User: A glutamate sits midway along a strand of my target, a CinA C-terminal domain-containing protein from Gammaproteobacteria. How does the binder meet it?

Target: MTETLSDLALQLSVELEKQSLTMATAESCTGGWVSQVLTAVPGSSGWFEGGIVSYSNAMKHRLLDVSEELLSTYGAVSQPVAEQMARGVARKLGVQASIAISGIAGPGGGTVDKPVGTVHIAWYRRGKTFSEAFLFTGDRQQVREQSVRVALSELIRLLQ

Starting binder: SLEELRAEVERGRASVRLRAKNFFPSDQNDDPKHKEVLEAMEKGDYEKARELLENMGDEYKYMIEKVERIKKLAEKLKELEKELAEAEQ

Predicted complex (target, then binder):
Amino acid sequence: MTETLSDLALQLSVELEKQSLTMATAESCTGGWVSQVLTAVPGSSGWFEGGIVSYSNAMKHRLLDVSEELLSTYGAVSQPVAEQMARGVARKLGVQASIAISGIAGPGGGTVDKPVGTVHIAWYRRGKTFSEAFLFTGDRQQVREQSVRVALSELIRLLQ
Amino acid sequence: SLEELRAEVERGRASVRLRAKNFFPSDQNDDPKHKEVLEAMEKGDYEKARELLENMGDEYKYMIEKVERIKKLAEKLKELEKELAEAEQ
């Protein structure tokens, strides 16, 4: 796959417009990069409702209704937390599709069970939640970029 | 280098395990049929996992695609493991 992030955002816009759907994002380690790529598409205000960058556990709970118990039990970088982020942003912003990303981009913050490069991505689409765990290679920027790329490409596939 | 290849193999093993462990959405782990699929995924029996999912209905097409992606990673890992074994001789 040789497509740019801009190409993916354009493809996603076509699918959302075709189906009359809107979307939102909940980002942590990517810091708003998904939202930046999406909003660079002219006309994105017609299908992109907004994004929440929740960089702390407190903000994941307050802004996205992520369970404090899940955060305590599994940590912020975990499948159940990413899934709640996706559902939470979709509910809060009133959209039919969403992307959520929580991960450890490095260079620090890894553990034996969650090494640097561990990223959980979740998608919400019309009442259903999908999720996938990744162990990306590379430095901090490369982990974040791969996360953005996969988040966009997989939402396109889920809409098709 | 040999040390770099060994690290790549270790990360590949971790990646496959991580993806298999987190195969289903968290709120669906209690279903006995999902447990059977998870056991197959953890064993690397991707053909069994696919067959089980195919019998569970069209709503599992995304999960079948996920099996294929994990299978490809596992195949690449086996190639790396063979390369490491040859390099360590």

Advisor: That is the target's E132, flanked by F130, A133, F134 and L135. The binder's first and fourth helices lie against this stretch, while the loop after its first helix reaches the target's Q79, P80 and E83. Every structure and outcome here is a computed prediction, with no experiment behind it.

User: The first trial is R11->K. In the binder's first helix, R11 hydrogen-bonds to the backbone of target V116 and F136 and rests on L135. Would binding be better or worse?

Advisor: Worse, as predicted, so the start remains the baseline. K11 lies against target L135 and T137 without the backbone bonds, and hydrogen bonds to Q79 and E132 disappear elsewhere. Lysine keeps the charge but probably cannot span backbone carbonyls as arginine's branched tip does.

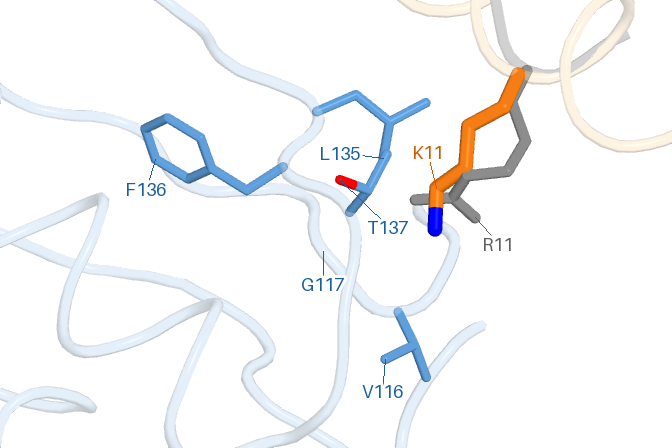
R11->K near target V116, L135 and F136, with the old side chain gray, the new one orange and target residues blue. Dashes in these pictures mark polar contacts in a single prediction; the text goes by what most predictions agree on, which may be fewer bonds.

User: Take R19->Y + Y62->F. R19 forms a salt bridge with target E132 and leans on F134; Y62, in the fourth helix, covers F130 and L158 and hydrogen-bonds to E132. Favourable or unfavourable?

Advisor: Strongly unfavourable in the prediction, and the baseline stays. No reliable pose emerges. Both substitutions remove a polar partner of E132, which may explain it, but their effects cannot be separated.

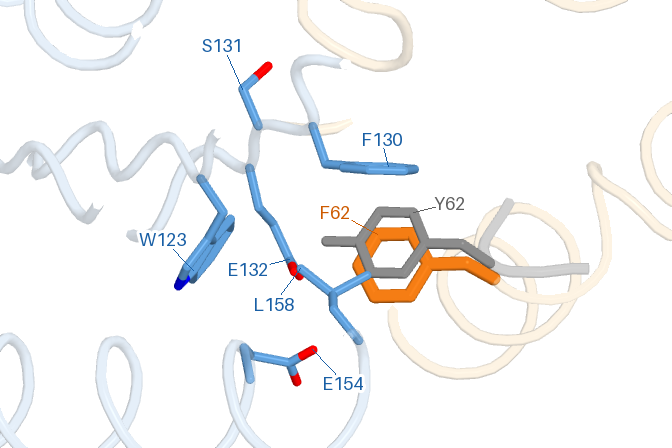
Y62->F beside target F130, E132 and L158.

User: Binder K66, also in the fourth helix, hydrogen-bonds to the target's S131 backbone and lies across E132. After Y62->F + K66->S, does the binder bind more or less avidly?

Advisor: Far less avidly, by prediction, so neither is kept. The placement is again uncertain. Phenylalanine lacks tyrosine's hydroxyl, and serine is probably too short to reach the strand.

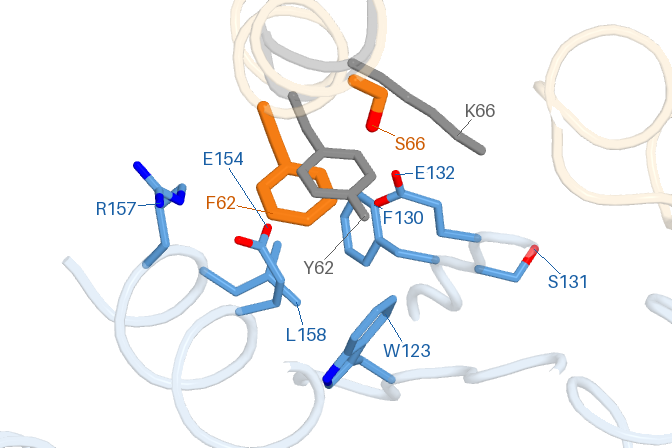
Y62->F + K66->S facing target F130, S131 and E132.

User: E8, early in the binder's first helix, has no lasting target contact, while R19 pairs with target E132. Would the binder bind better or worse after E8->K + R19->F?

Advisor: Better, it is predicted, and this becomes the baseline. F19 rests against target E132 with no salt bridge, and K8 makes no lasting contact either. The contacts don't explain the gain, though the bridge is evidently dispensable here.

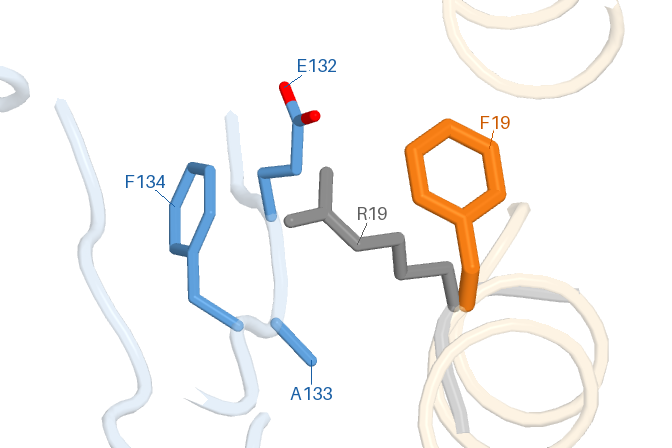
R19->F next to target E132, A133 and F134.

User: Now F19->R + K21->E. F19 sits on target E132, and K21, in the same helix, has no steady partner on the target. Is that favourable?

Advisor: Favourable, as modelled, and both carry forward. R19 regains the E132 bridge and its contact with F134, while E21 stays unengaged. Restored charge pairing may help. This design differs from the start only at binder positions 8 and 21, so residues outside the contacts seem to matter too.

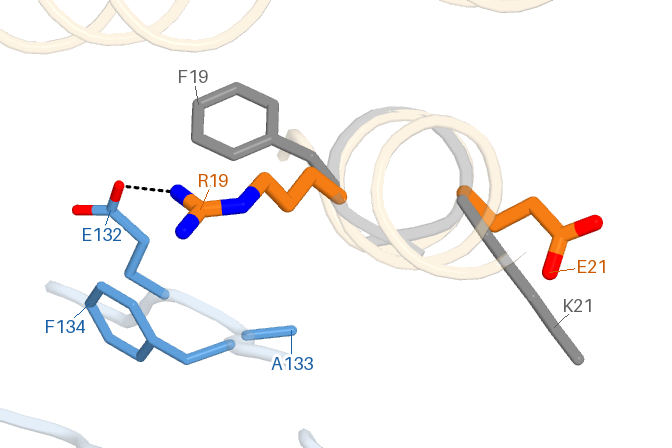
F19->R + K21->E, with target E132, A133 and F134.

User: With R19 back on target E132 and F134, does R19->K alone give more or less avid binding?

Advisor: More avid, the prediction suggests, and K19 joins the baseline. It keeps the salt bridge and trades the F134 contact for a hydrogen bond to the target's A133 backbone, although binder Y62 loses its bond to E132. Lysine's compact tip may fit better between the carboxylate and the strand.

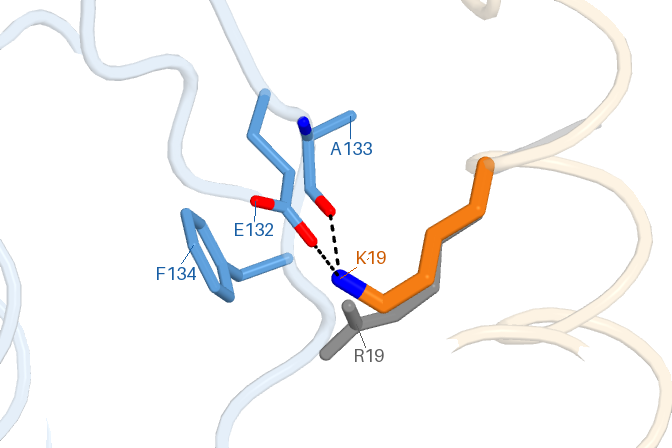
R19->K beside target E132, A133 and F134.

User: In the binder's loop, F23 makes no consistent target contact and P25 only grazes Q79, E83 and T129. Better or worse after F23->L + P25->N?

Advisor: Predicted to be better, so the baseline takes both. N25 hydrogen-bonds to the target's T129 backbone, while L23 finds no steady partner. Binder D27 now forms a salt bridge with target R87, though it also nears the like-charged E83. Replacing the rigid proline may let the loop settle, but neither substitution is tested alone.

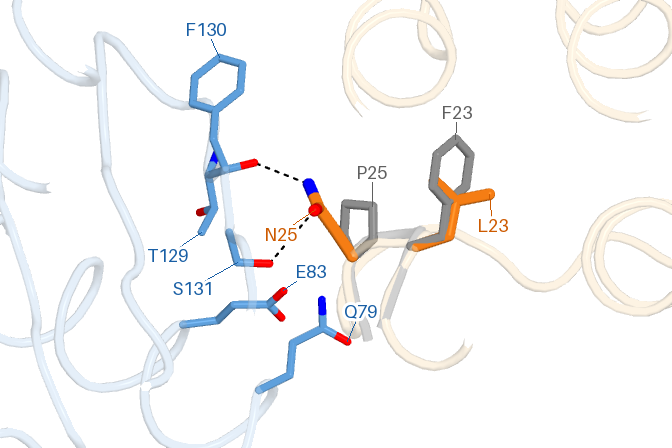
F23->L + P25->N near target Q79, E83 and T129.

User: Is R11->E + N25->W favourable or unfavourable? R11 bonds to the target backbone at V116 and F136, and N25 at T129.

Advisor: Very unfavourable for predicted binding, and both are dropped. W25 keeps the T129 bond, but E11 merely brushes target L135 and T137. A carboxylate cannot donate hydrogen bonds to carbonyls, so position 11 is the likelier cause, in line with the lysine result.

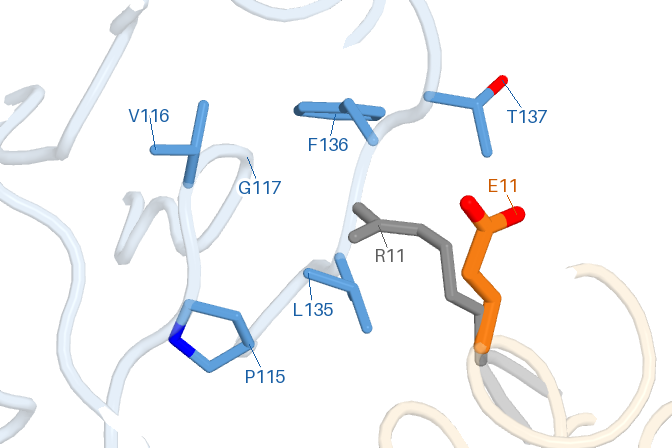
R11->E facing target V116, L135, F136 and T137.

User: K19 engages target E132 and A133. Y62 covers F130 and L158 and now bonds to the S131 backbone. More or less avid after K19->M + Y62->D?

Advisor: Much less avid, as computed; the baseline stands. M19 hardly reaches E132 or A133. D62 still touches F130 and gains salt bridges to target R125 and R157, but loses L158 and S131. The new charge pairs apparently cannot make up for the missing ring and lysine.

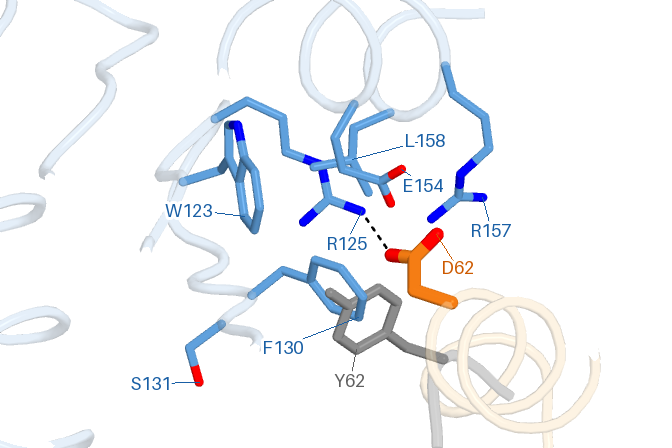
Y62->D among target R125, F130, R157 and L158.

User: Would binding be better or worse with L18->S + D27->E? L18, in the first helix, nestles against target A133 and F134, and D27 lies near R87 and E83.

Advisor: Far worse, according to the prediction, so both are set aside. The binder has no dependable pose. Serine would give up nonpolar packing, and the longer glutamate could crowd E83; either might contribute.

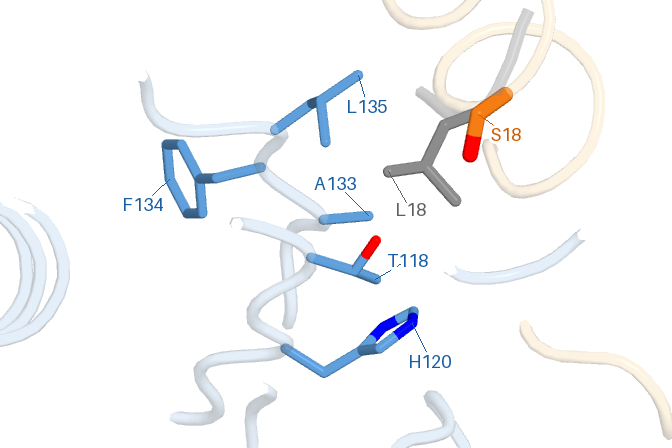
L18->S laid onto the baseline's pose, near target A133, F134 and L135.

User: S26 in the loop rests on target P80 and bonds to E83 through both side chain and backbone. K66 contacts S131 and E132. Is S26->G + K66->Y favourable?

Advisor: Markedly unfavourable, as modelled, and the baseline is unchanged. No trustworthy placement results. Glycine removes the hydroxyl and may loosen the loop, while tyrosine puts a bulky neutral ring where a positive charge lay beside E132.

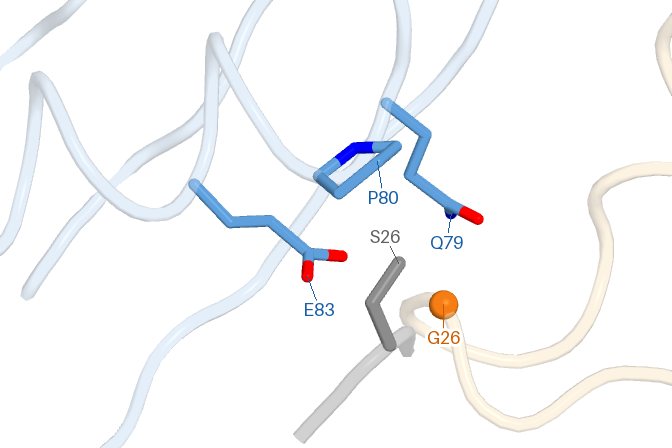
S26->G superimposed on the baseline's pose, with target Q79, P80 and E83.

User: After K19->S + N25->Y, is binding more or less avid? The old residues reach target E132 and A133, and the T129 backbone, respectively.

Advisor: It is expected to be far less avid, so neither stays. S19 only skims A133. Y25 spreads over target T129, F130 and S131 without the hydrogen bond, and binder L18 picks up T118. The added packing seems a poor exchange for the polar contacts.

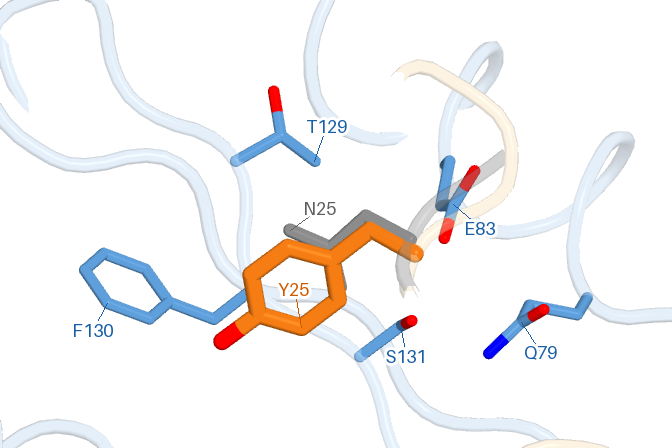
N25->Y alongside target T129, F130 and S131.

User: L18 lies on target A133 and F134, and Y62 on F130 and L158. Better or worse after L18->W + Y62->M?

Advisor: Much worse in the prediction, and the baseline holds. The pose is too uncertain to read contacts from. Tryptophan may be too large for leucine's place, and methionine offers neither ring nor hydroxyl, so hydrophobic character alone seems insufficient.

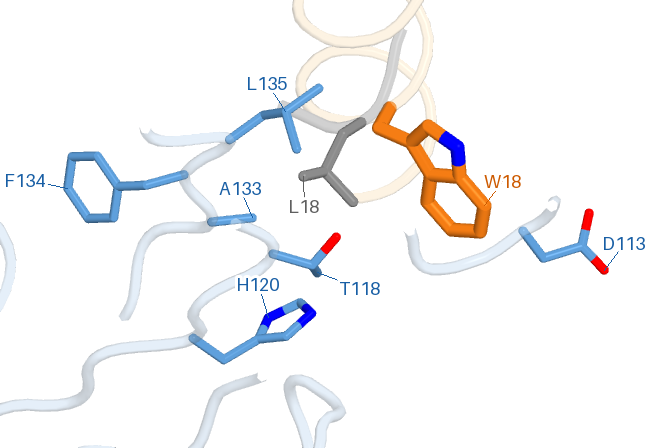
L18->W placed on the baseline's pose, near target T118, H120, A133 and F134.

User: R69, in the fourth helix, forms salt bridges with target E132 and E154, close to the like-charged R157. K66 touches S131 and E132. Is K66->R + R69->Q favourable or unfavourable?

Advisor: Heavily unfavourable, the prediction says; neither is adopted. R66 preserves the lysine's contacts and binder Y62 gains a hydrogen bond to E154, but Q69 scarcely meets E132. The lost salt bridges are the probable cause, though R66 could share in it.

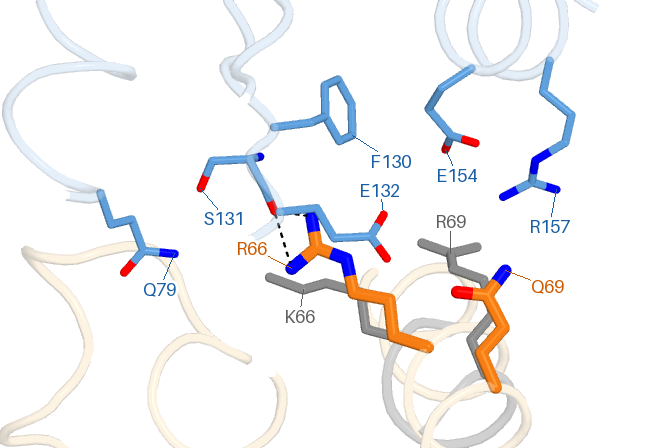
K66->R + R69->Q opposite target S131, E132, E154 and R157.

User: Does L18->K + N25->D give more or less avid binding? L18 sits against target A133 and F134, and N25 bonds to T129.

Advisor: Far less avid, as predicted, leaving the baseline in place. No convincing pose appears. Lysine would bring charge into a nonpolar contact, and aspartate would add negative charge near target E83; the pair cannot be disentangled.

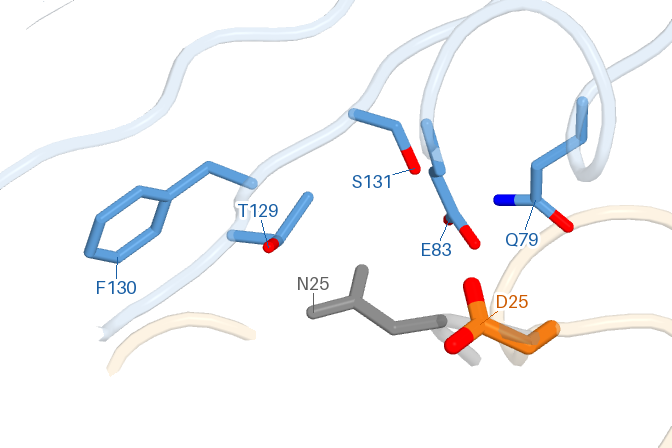
N25->D overlaid on the baseline's pose, with target Q79, E83 and T129.

User: R11 bonds to the target's V116 and F136, and K19 to E132 and A133. Would R11->K + K19->L be better or worse?

Advisor: Far worse, by prediction, and both are discarded. The binder's position is unresolved. K11 is already predicted to hurt on its own, and leucine can make neither of K19's polar interactions, which plausibly compounds the loss.

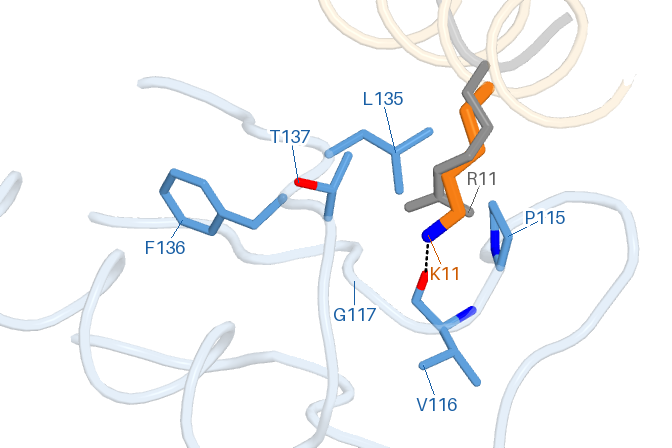
R11->K close to target V116, L135 and F136.

User: Which design comes out best overall?

Advisor: The one carrying E8->K + R19->K + K21->E + F23->L + P25->N. It is predicted to bind far better than the start, with a confidently modelled interface.

Its sequence: SLEELRAKVERGRASVRLKAENLFNSDQNDDPKHKEVLEAMEKGDYEKARELLENMGDEYKYMIEKVERIKKLAEKLKELEKELAEAEQ

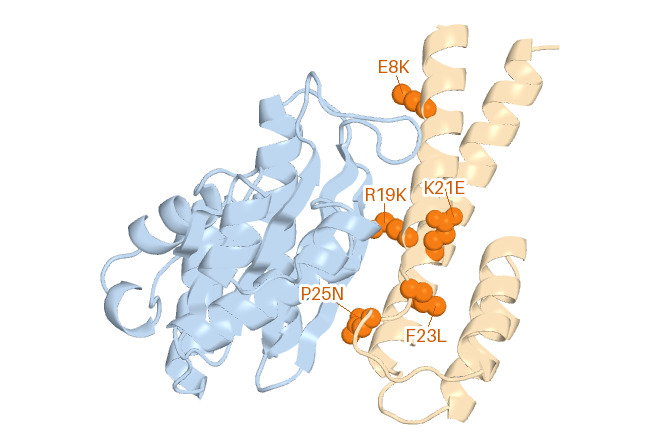
The final complex, with the target pale blue, the binder pale orange and side chains that differ from the start as orange spheres.

User: So what does this target want from a binder?

Advisor: The predictions favour positive side chains around target E132: lysine at binder position 19, K66 bonding to the S131 backbone, and R69 also reaching E154. They favour arginine at 11 for the V116 and F136 backbone, leucine at 18 against A133 and F134, and tyrosine at 62 over F130 and L158. In the loop, small polar residues suit: N25 for target T129, S26 for E83 and D27 for R87. Binder S15, N22, F24 and E65 also make contact but are never varied.

The firmest preferences, from single substitutions, are arginine over lysine at 11 and the reverse at 19. On the weaker evidence of pairs, the predictions argue against an acid at 11, polar or oversized residues at 18, aromatics at 25, removing the charge at 66 or 69, and replacing the tyrosine at 62.